Side-chain changes in an antibody Fv modelled against a BRCT domain-containing protein

The starting design is an antibody Fv set against a BRCT domain-containing protein from Bacilli, of which the sequence shown may be a single domain. Numbering is sequential along each chain, and residues labelled neither HC (heavy chain) nor LC (light chain) belong to the target.

Target: FAEAPTQALVREFQELGVNLKLISDAPVATHTVFSGKKLVLTGKLTMFSRKDASDWLERQGAIVSGSVSKKTDLLIAGTDAGSKLTKAQELGVEIWSEAQFRDTMKA

Starting design: VH: EVQLLESGGGLVQPGGSLRLTCATSGFTFSDYSMSWVRQAPGKGLEWVSSYNPYLGDAYYADSVKGRFTISRDNSKSTLSLHMNSLRAEDSALYFCAKAADPIISGYYFDSWGQGTLVTVSS VL: DIQMTQSPSTLSASVGDRVTITCRASQSIFPSLAWYQQKPGKAPKLLIYTAFSLQSGVPSRFSGSGSGTEFTLTISSLQPDDFATYYCQHSSKHLVTFGQGTKVEIK

Structure prediction before any mutation:
Amino acid sequence: FAEAPTQALVREFQELGVNLKLISDAPVATHTVFSGKKLVLTGKLTMFSRKDASDWLERQGAIVSGSVSKKTDLLIAGTDAGSKLTKAQELGVEIWSEAQFRDTMKA
Amino acid sequence: EVQLLESGGGLVQPGGSLRLTCATSGFTFSDYSMSWVRQAPGKGLEWVSSYNPYLGDAYYADSVKGRFTISRDNSKSTLSLHMNSLRAEDSALYFCAKAADPIISGYYFDSWGQGTLVTVSS
Amino acid sequence: DIQMTQSPSTLSASVGDRVTITCRASQSIFPSLAWYQQKPGKAPKLLIYTAFSLQSGVPSRFSGSGSGTEFTLTISSLQPDDFATYYCQHSSKHLVTFGQGTKVEIK
């Protein structure tokens, strides 16, 4: 197989390998939009644990921090988001809902 | 069912004033950012102004700053745009638009009115 | 300020064609980008939010993609109902910018 398969067989095996790797190692969708970006998670997340969301973002190359500043690129806000949401609004930081984050993960 | 109904458009001379009103129903008006978007005949969409209920702040396109004032009346669930010092380039169909998410201010508009026509000519 | 430039300005296509419309940002942006459809004499209709997410009730032949400076709206198989003008829209720091529009004419 590995050294001289037909092209059809090679394509099929490559497709299976890519799918298995994405399922086992990372989310199905690949996103470079978060690479090098500074993000804050706030409020109650209902679709993800904070740890799972933070871990996923860090695997995309994001920097997840605990406080909002002028250098923050994105705030992901769950319910009851509190003072971090207020600060993000005041500073004009990009704000996504948890649903927008979920939809971006799927893409 | 979300409904937005604009009114107050009409014919006005340059330098004149108009007040547009958007009557709303079907959602908790005080929770959502509301916006005015205009479209000159045969032209594209141009954002005019938004009201952010979270901060109580208003935002304006540079082309209208100092001339237009957005406001709201939560008790009547209405949005208003007071337009002063009108110019010919302000002639357009003016839409009222509702932001889809109460947390994020003015990022995308899931409901629109039918528009009210403003014509500024001498 | 971020400028959004659409291409092409006008597009002629046949029913069944795959149609792609591009929205280019003047600098790298987050995918807080929406696509709207507008038919003559009607208000705009939201198709895609967060660059990728299909609005409820929008046919699955519509899809969005992109990151950084280039975003696309794709209609996989053009239907007669898809004759319209399409706009991309981005917002940042509470300010909103639309692209200039792409008119899709059915050949």

The heavy chain rests its CDR-H2 loop on the helix bearing Leu85, Thr86, Gln89 and Glu90, while CDR-H3 reaches the strand from Ile95 to Ser97. The light chain covers Val33, Phe34, Leu74 and Trp96, and hydrogen-bonds to Gln89, Glu94, Gln100 and Asp103. All structures and outcomes here are predicted by models, and none has been checked by experiment. Each candidate is built on, and compared with, the best design so far, called the incumbent.

1. The candidate HC Y54L + LC P31L alters both chains. HC Tyr54, in CDR-H2, lies against Leu85, Thr86 and Gln89 and hydrogen-bonds to Thr86; LC Pro31, in CDR-L1, touches Val33. Predicted binding is weaker, and the starting design stays. The complex cannot be modelled reliably. Losing tyrosine's ring and hydroxyl is a plausible cause, though the changes are not separated.

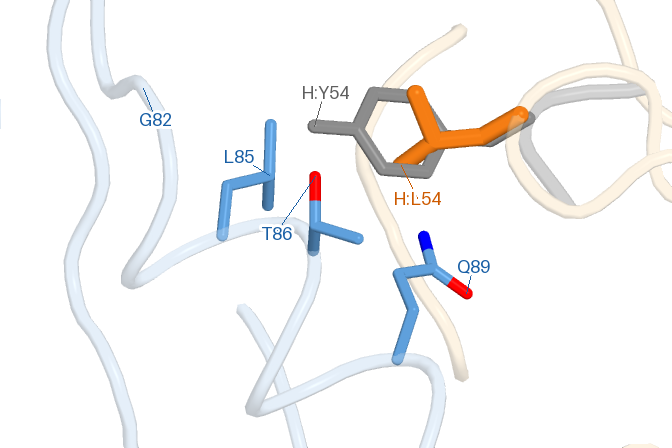
HC Y54L near Leu85, Thr86 and Gln89, with the old side chain in gray, the new one in orange and target residues in blue. Each close-up shows one of several predicted models, with close polar atoms joined by dashes; the description keeps to bonds found in a majority of the models.

2. In LC S32H + F52T, the residues replaced are LC Ser32, which hydrogen-bonds to Glu94 from CDR-L1, and LC Phe52, which grazes Ala107 from CDR-L2. The candidate comes out far behind in the prediction, with no dependable placement on the target. Histidine may be too bulky for serine's site, although the threonine could also contribute.

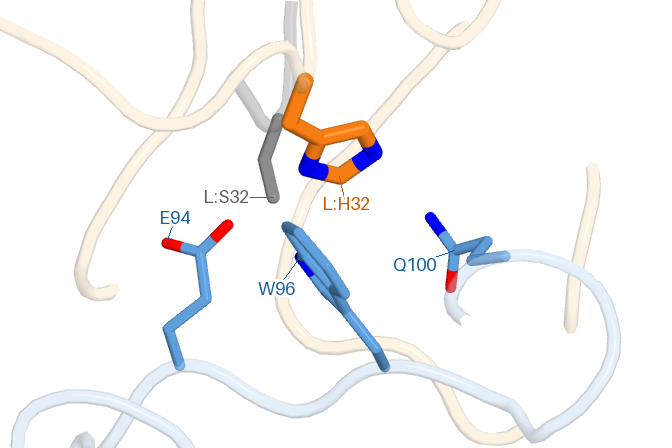
LC S32H with Glu94, Trp96 and Gln100.

3. HC D101G removes a CDR-H3 side chain that hydrogen-bonds to Ser97. This single change weakens predicted binding and leaves the binder's position uncertain. Glycine probably costs a polar anchor and may also loosen the loop.

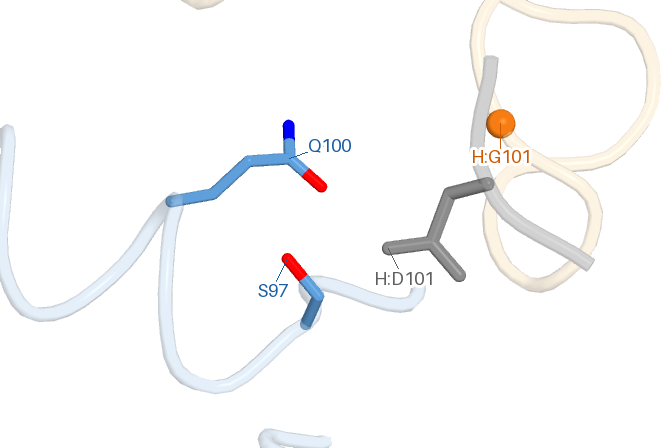
HC D101G beside Ser97 and Gln100.

4. HC I104T + LC F52L replaces HC Ile104, a CDR-H3 residue resting on Ile95, Trp96 and Gln100, and the lightly engaged LC Phe52. The prediction is about level, so neither change is kept. HC Thr104 still meets Ile95 and Trp96, trading Gln100 for Ser97, while LC Leu52 lies against Val33 and Ala107. Threonine branches like isoleucine, which may preserve enough of the fit.

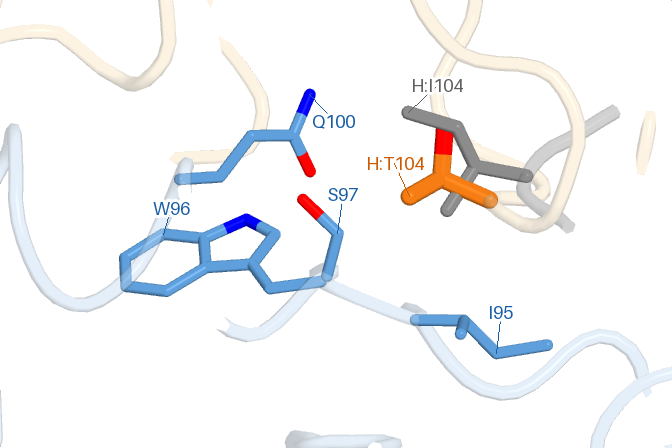
HC I104T among Ile95, Trp96, Ser97 and Gln100.

5. LC Y49D + S53I changes two neighbours of Asp103: the framework residue LC Tyr49 hydrogen-bonds to it, and LC Ser53 in CDR-L2 brushes it. Predicted binding hardly moves, and the incumbent stands. LC Asp49 makes no lasting contact, and HC Asp101 loses its bond to Ser97. However, LC Ile53 settles against Asp103 and LC Phe30 gains Val33, so nonpolar gains may offset polar losses.

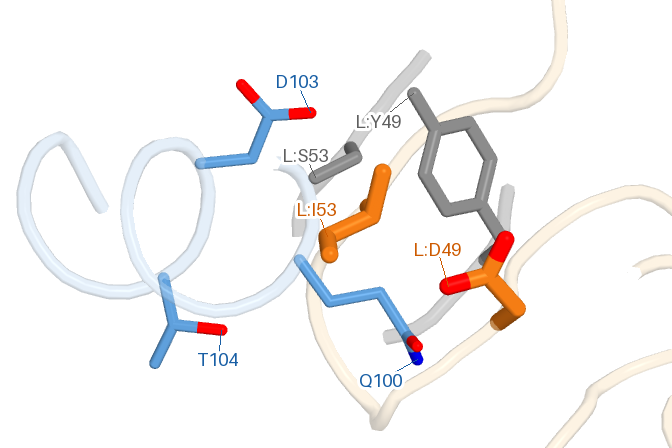
LC Y49D + S53I with Gln100, Asp103 and Thr104.

6. With HC D101P + LC S91A, the Ser97 partner HC Asp101 is replaced along with LC Ser91, a CDR-L3 residue in marginal contact with Glu94. Predicted binding is much weaker, and no trustworthy complex emerges. Like glycine, proline cannot supply aspartate's side-chain bond, and it also constrains the backbone. The alanine's share is unknown.

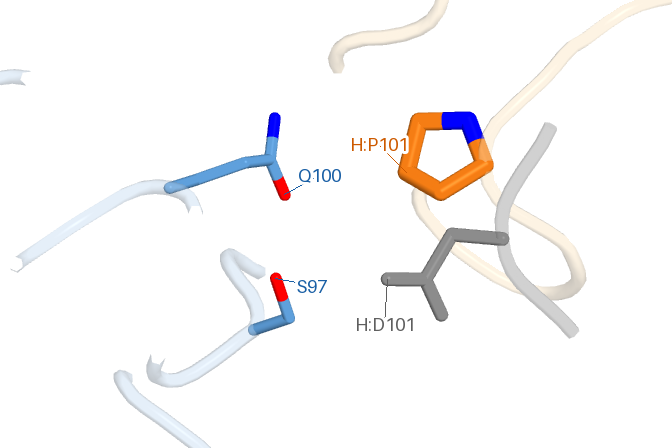
HC D101P beside Ser97 and Gln100.

7. HC L55F + LC F30L exchanges aliphatic and aromatic side chains. HC Leu55 in CDR-H2 leans on Gln89 and Glu90; LC Phe30 in CDR-L1 nestles among Phe34, Lys37, Asp73, Leu74 and Trp96. The prediction puts this candidate far behind and does not settle on an arrangement. Leucine may underfill the light-chain site, phenylalanine may crowd the helix, or both.

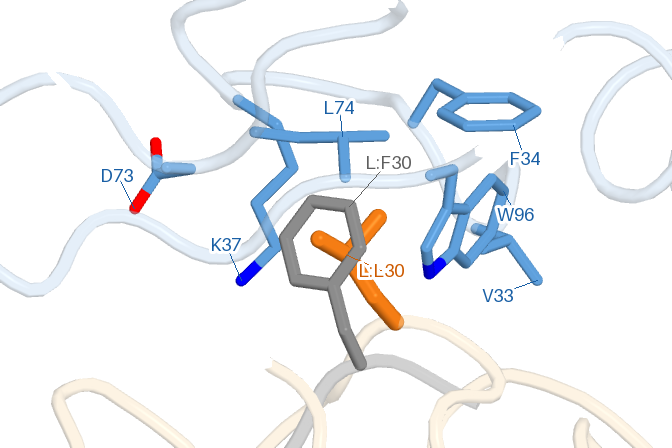
LC F30L among Val33, Phe34, Lys37, Asp73, Leu74 and Trp96.

8. HC G106N + LC P31L adds a side chain at HC Gly106, a CDR-H3 position without stable target contact, and replaces LC Pro31 beside Val33. Predicted binding is stronger, and this becomes the incumbent. HC Asn106 lies against Glu94 and hydrogen-bonds to it, while LC Leu31 spans Val33 and Trp96. An amide suits the carboxylate and leucine suits the nonpolar patch, so either may help. The result also suggests that HC Y54L was the liability in candidate 1.

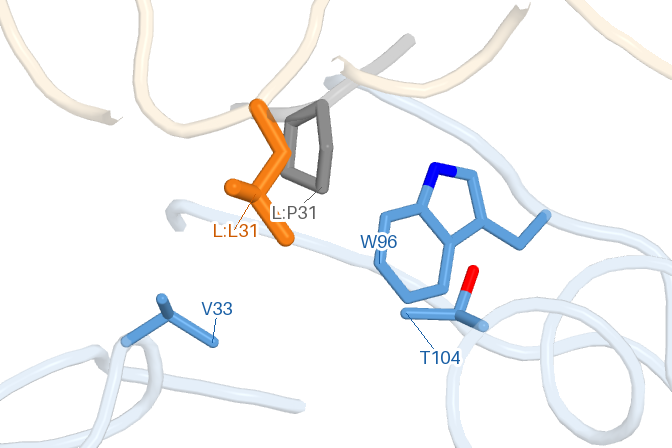
LC P31L with Val33, Trp96 and Thr104.

9. HC A100M + LC F52L alters HC Ala100 in CDR-H3, which has no persistent contact, and LC Phe52, now resting on Thr104 and Ala107. The pair comes out ahead in the prediction and is carried forward. The new side chains only skim the target, HC Met100 at Gln100 and LC Leu52 at Thr104 and Ala107. Elsewhere, HC Asp101 gains a hydrogen bond to Gln100, and HC Tyr108 and LC Ser32 bond to Glu94. HC Asn106 gives up its Glu94 bond, and LC Phe30 leaves Trp96. The benefit may be an indirect resettling of the loops, attributable to neither change alone.

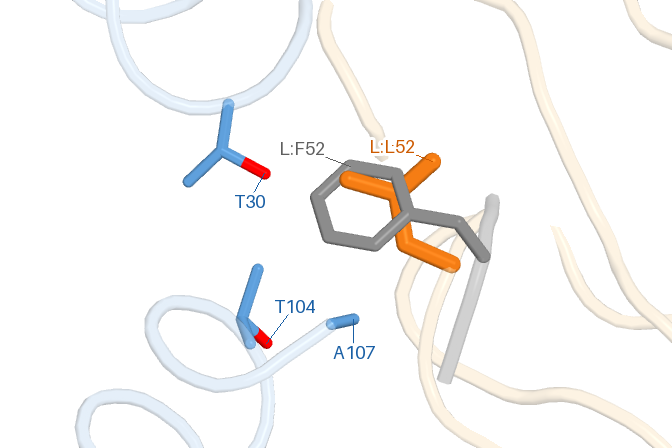
LC F52L with Thr30, Thr104 and Ala107.

10. HC Y54D + I103V replaces HC Tyr54, lying along Leu85, Thr86 and Gln89, and HC Ile103, whose CDR-H3 backbone hydrogen-bonds to Gln89. Predicted binding falls sharply. HC Asp54 bonds to Gln89 and HC Val103 touches Leu85, but the ring's contacts are gone, as are the HC Asn52 bond to Gln89 and the HC Leu55 contact with Glu90. Together with candidate 1, this suggests that the helix favors a broad aromatic face.

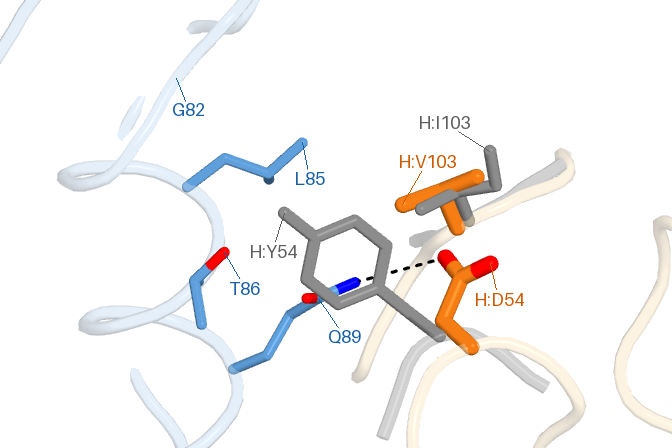
HC Y54D + I103V near Gly82, Leu85, Thr86 and Gln89.

11. LC S32Y exchanges the serine bonded to Glu94 for a larger hydroxyl-bearing residue. The candidate falls far behind in the prediction, and its docking is unresolved. Since the change is isolated and histidine also fared poorly here, limited room is the likely explanation.

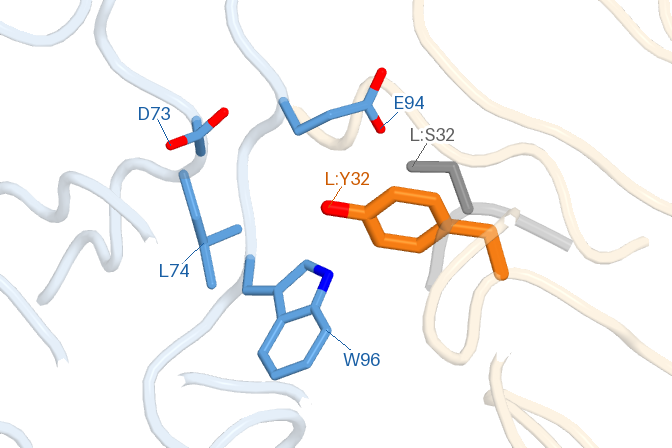
LC S32Y with Asp73, Leu74, Glu94 and Trp96.

12. LC T50I alters a CDR-L2 threonine that sits on Trp96 and hydrogen-bonds to Thr104. Predicted binding is essentially unchanged, and threonine is retained. LC Ile50 contacts Trp96, Gln100 and Thr104, while LC Phe30 regains Trp96 and LC Leu52 closes on Ala107. This packing apparently balances the lost hydrogen bonds, which include HC Tyr108 to Glu94 and LC Ser53 to Thr104.

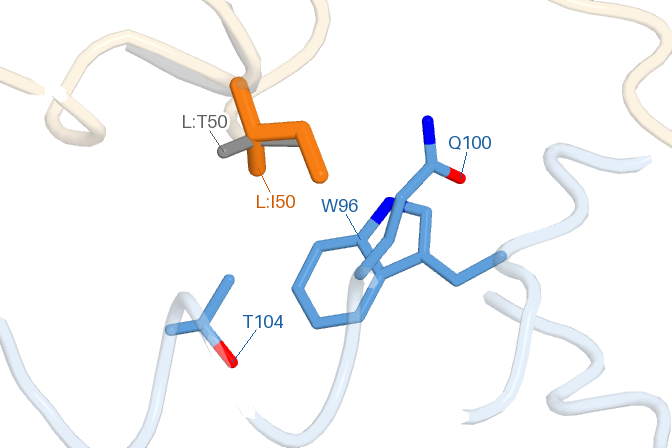
LC T50I with Trp96, Gln100 and Thr104.

13. HC L55V + LC T50N shortens HC Leu55, against Gln89 and Glu90, and puts an amide in place of LC Thr50, against Trp96 and Thr104. Predicted binding is far weaker. HC Val55 reaches only Gln89; LC Asn50 touches and hydrogen-bonds to Trp96 but loses Thr104. HC Asn106 trades its bond to the Ile95 backbone for one to Glu94, while HC Asn52 and HC Tyr108 lose their bonds to Gln89 and Glu94 respectively. Reduced reach on both chains may be responsible.

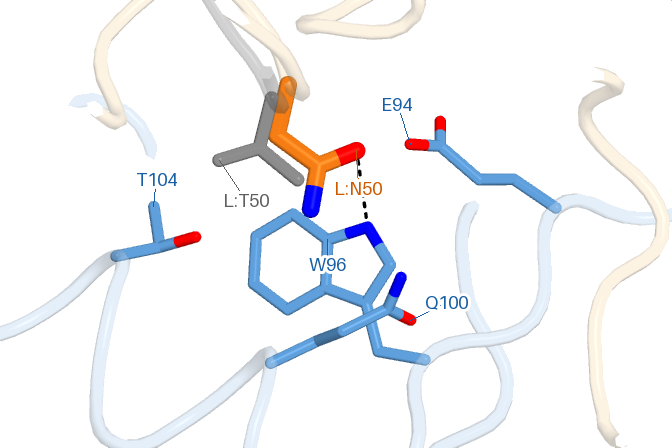
LC T50N with Glu94, Trp96, Gln100 and Thr104.

14. LC S53A removes the hydroxyl of a serine that now hydrogen-bonds to Thr104 and to the backbone of Asp103 and Thr104. The candidate comes out ahead in the prediction and replaces the incumbent. LC Ala53 rests on Asp103, HC Met100 and LC Tyr49 pack against Gln100, and LC Thr50 packs against Thr104. A small nonpolar group may let the binder sit more snugly on this helix, outweighing the lost bonds.

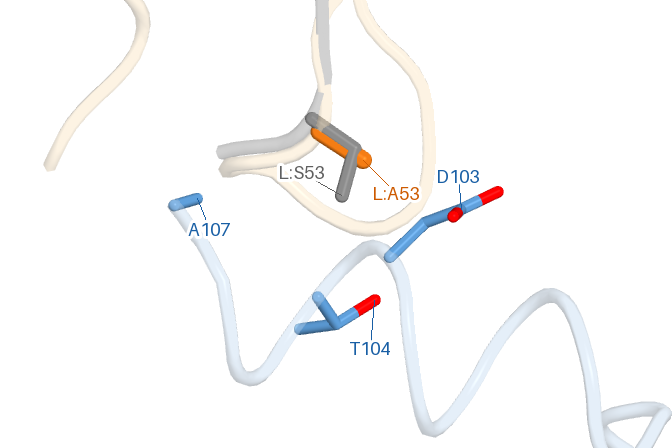
LC S53A with Asp103, Thr104 and Ala107.

15. LC L31R + S32R replaces LC Leu31, on Val33 and Trp96, and LC Ser32, now only grazing Glu94. Predicted binding is much weaker, so the incumbent remains. No reliable binding geometry is found. Despite the nearby acidic residues, arginine probably suits neither the nonpolar patch nor the confined serine site, though their effects cannot be separated.

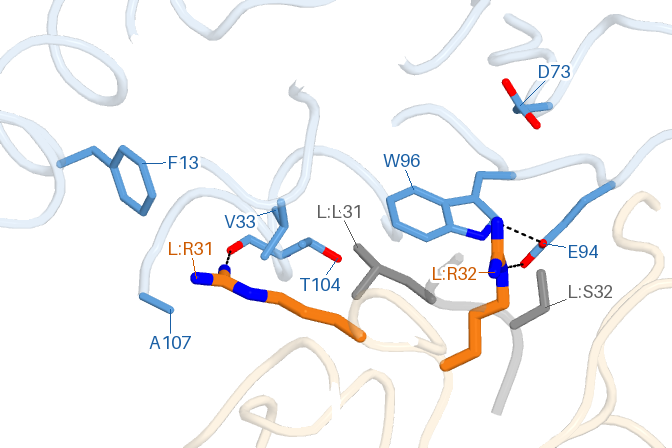
LC L31R + S32R with Val33, Asp73, Glu94 and Trp96.

The best design overall is candidate 14, carrying HC A100M + G106N and LC P31L + F52L + S53A. Its predicted binding is far stronger than that of the starting design, and its interface is modelled with confidence.

Final design: VH: EVQLLESGGGLVQPGGSLRLTCATSGFTFSDYSMSWVRQAPGKGLEWVSSYNPYLGDAYYADSVKGRFTISRDNSKSTLSLHMNSLRAEDSALYFCAKAMDPIISNYYFDSWGQGTLVTVSS VL: DIQMTQSPSTLSASVGDRVTITCRASQSIFLSLAWYQQKPGKAPKLLIYTALALQSGVPSRFSGSGSGTEFTLTISSLQPDDFATYYCQHSSKHLVTFGQGTKVEIK

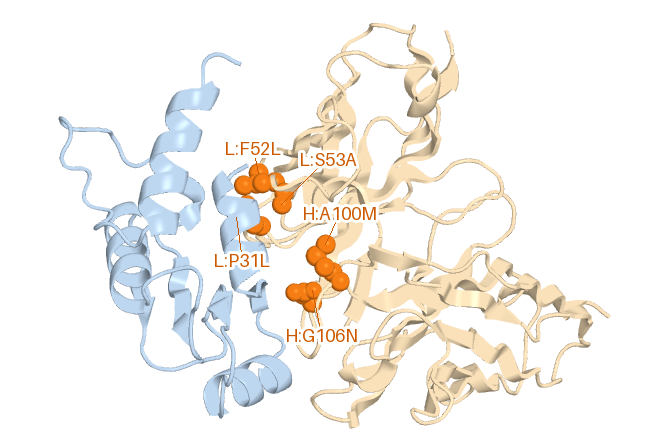
The whole final complex, with the target pale blue, the binder pale orange and side chains differing from the start as orange spheres.

On this target, the predictions favor nonpolar cover on either side of a polar centre, though much of the evidence comes from paired changes. On the heavy chain, they favor tyrosine at HC 54 against Leu85, Thr86 and Gln89, with leucine beside it at HC 55. On the light chain, they favor phenylalanine at LC 30 against Phe34, Lys37 and Leu74, and leucine at LC 31 across Val33 and Trp96. Between these, HC Asp101 bonds to Ser97 and Gln100, HC Asn106 to Gln100 and the Ile95 backbone, and HC Tyr108 to Glu94. The helix from Gln100 to Thr104 suits close packing by methionine at HC 100, threonine or isoleucine at LC 50, leucine at LC 52 and alanine at LC 53. The predictions argue most directly against bulk at LC 32 and against removing HC Asp101. Less conclusively, they disfavor losing the rings at HC 54 and LC 30, resizing HC Leu55, or placing charge at LC 31.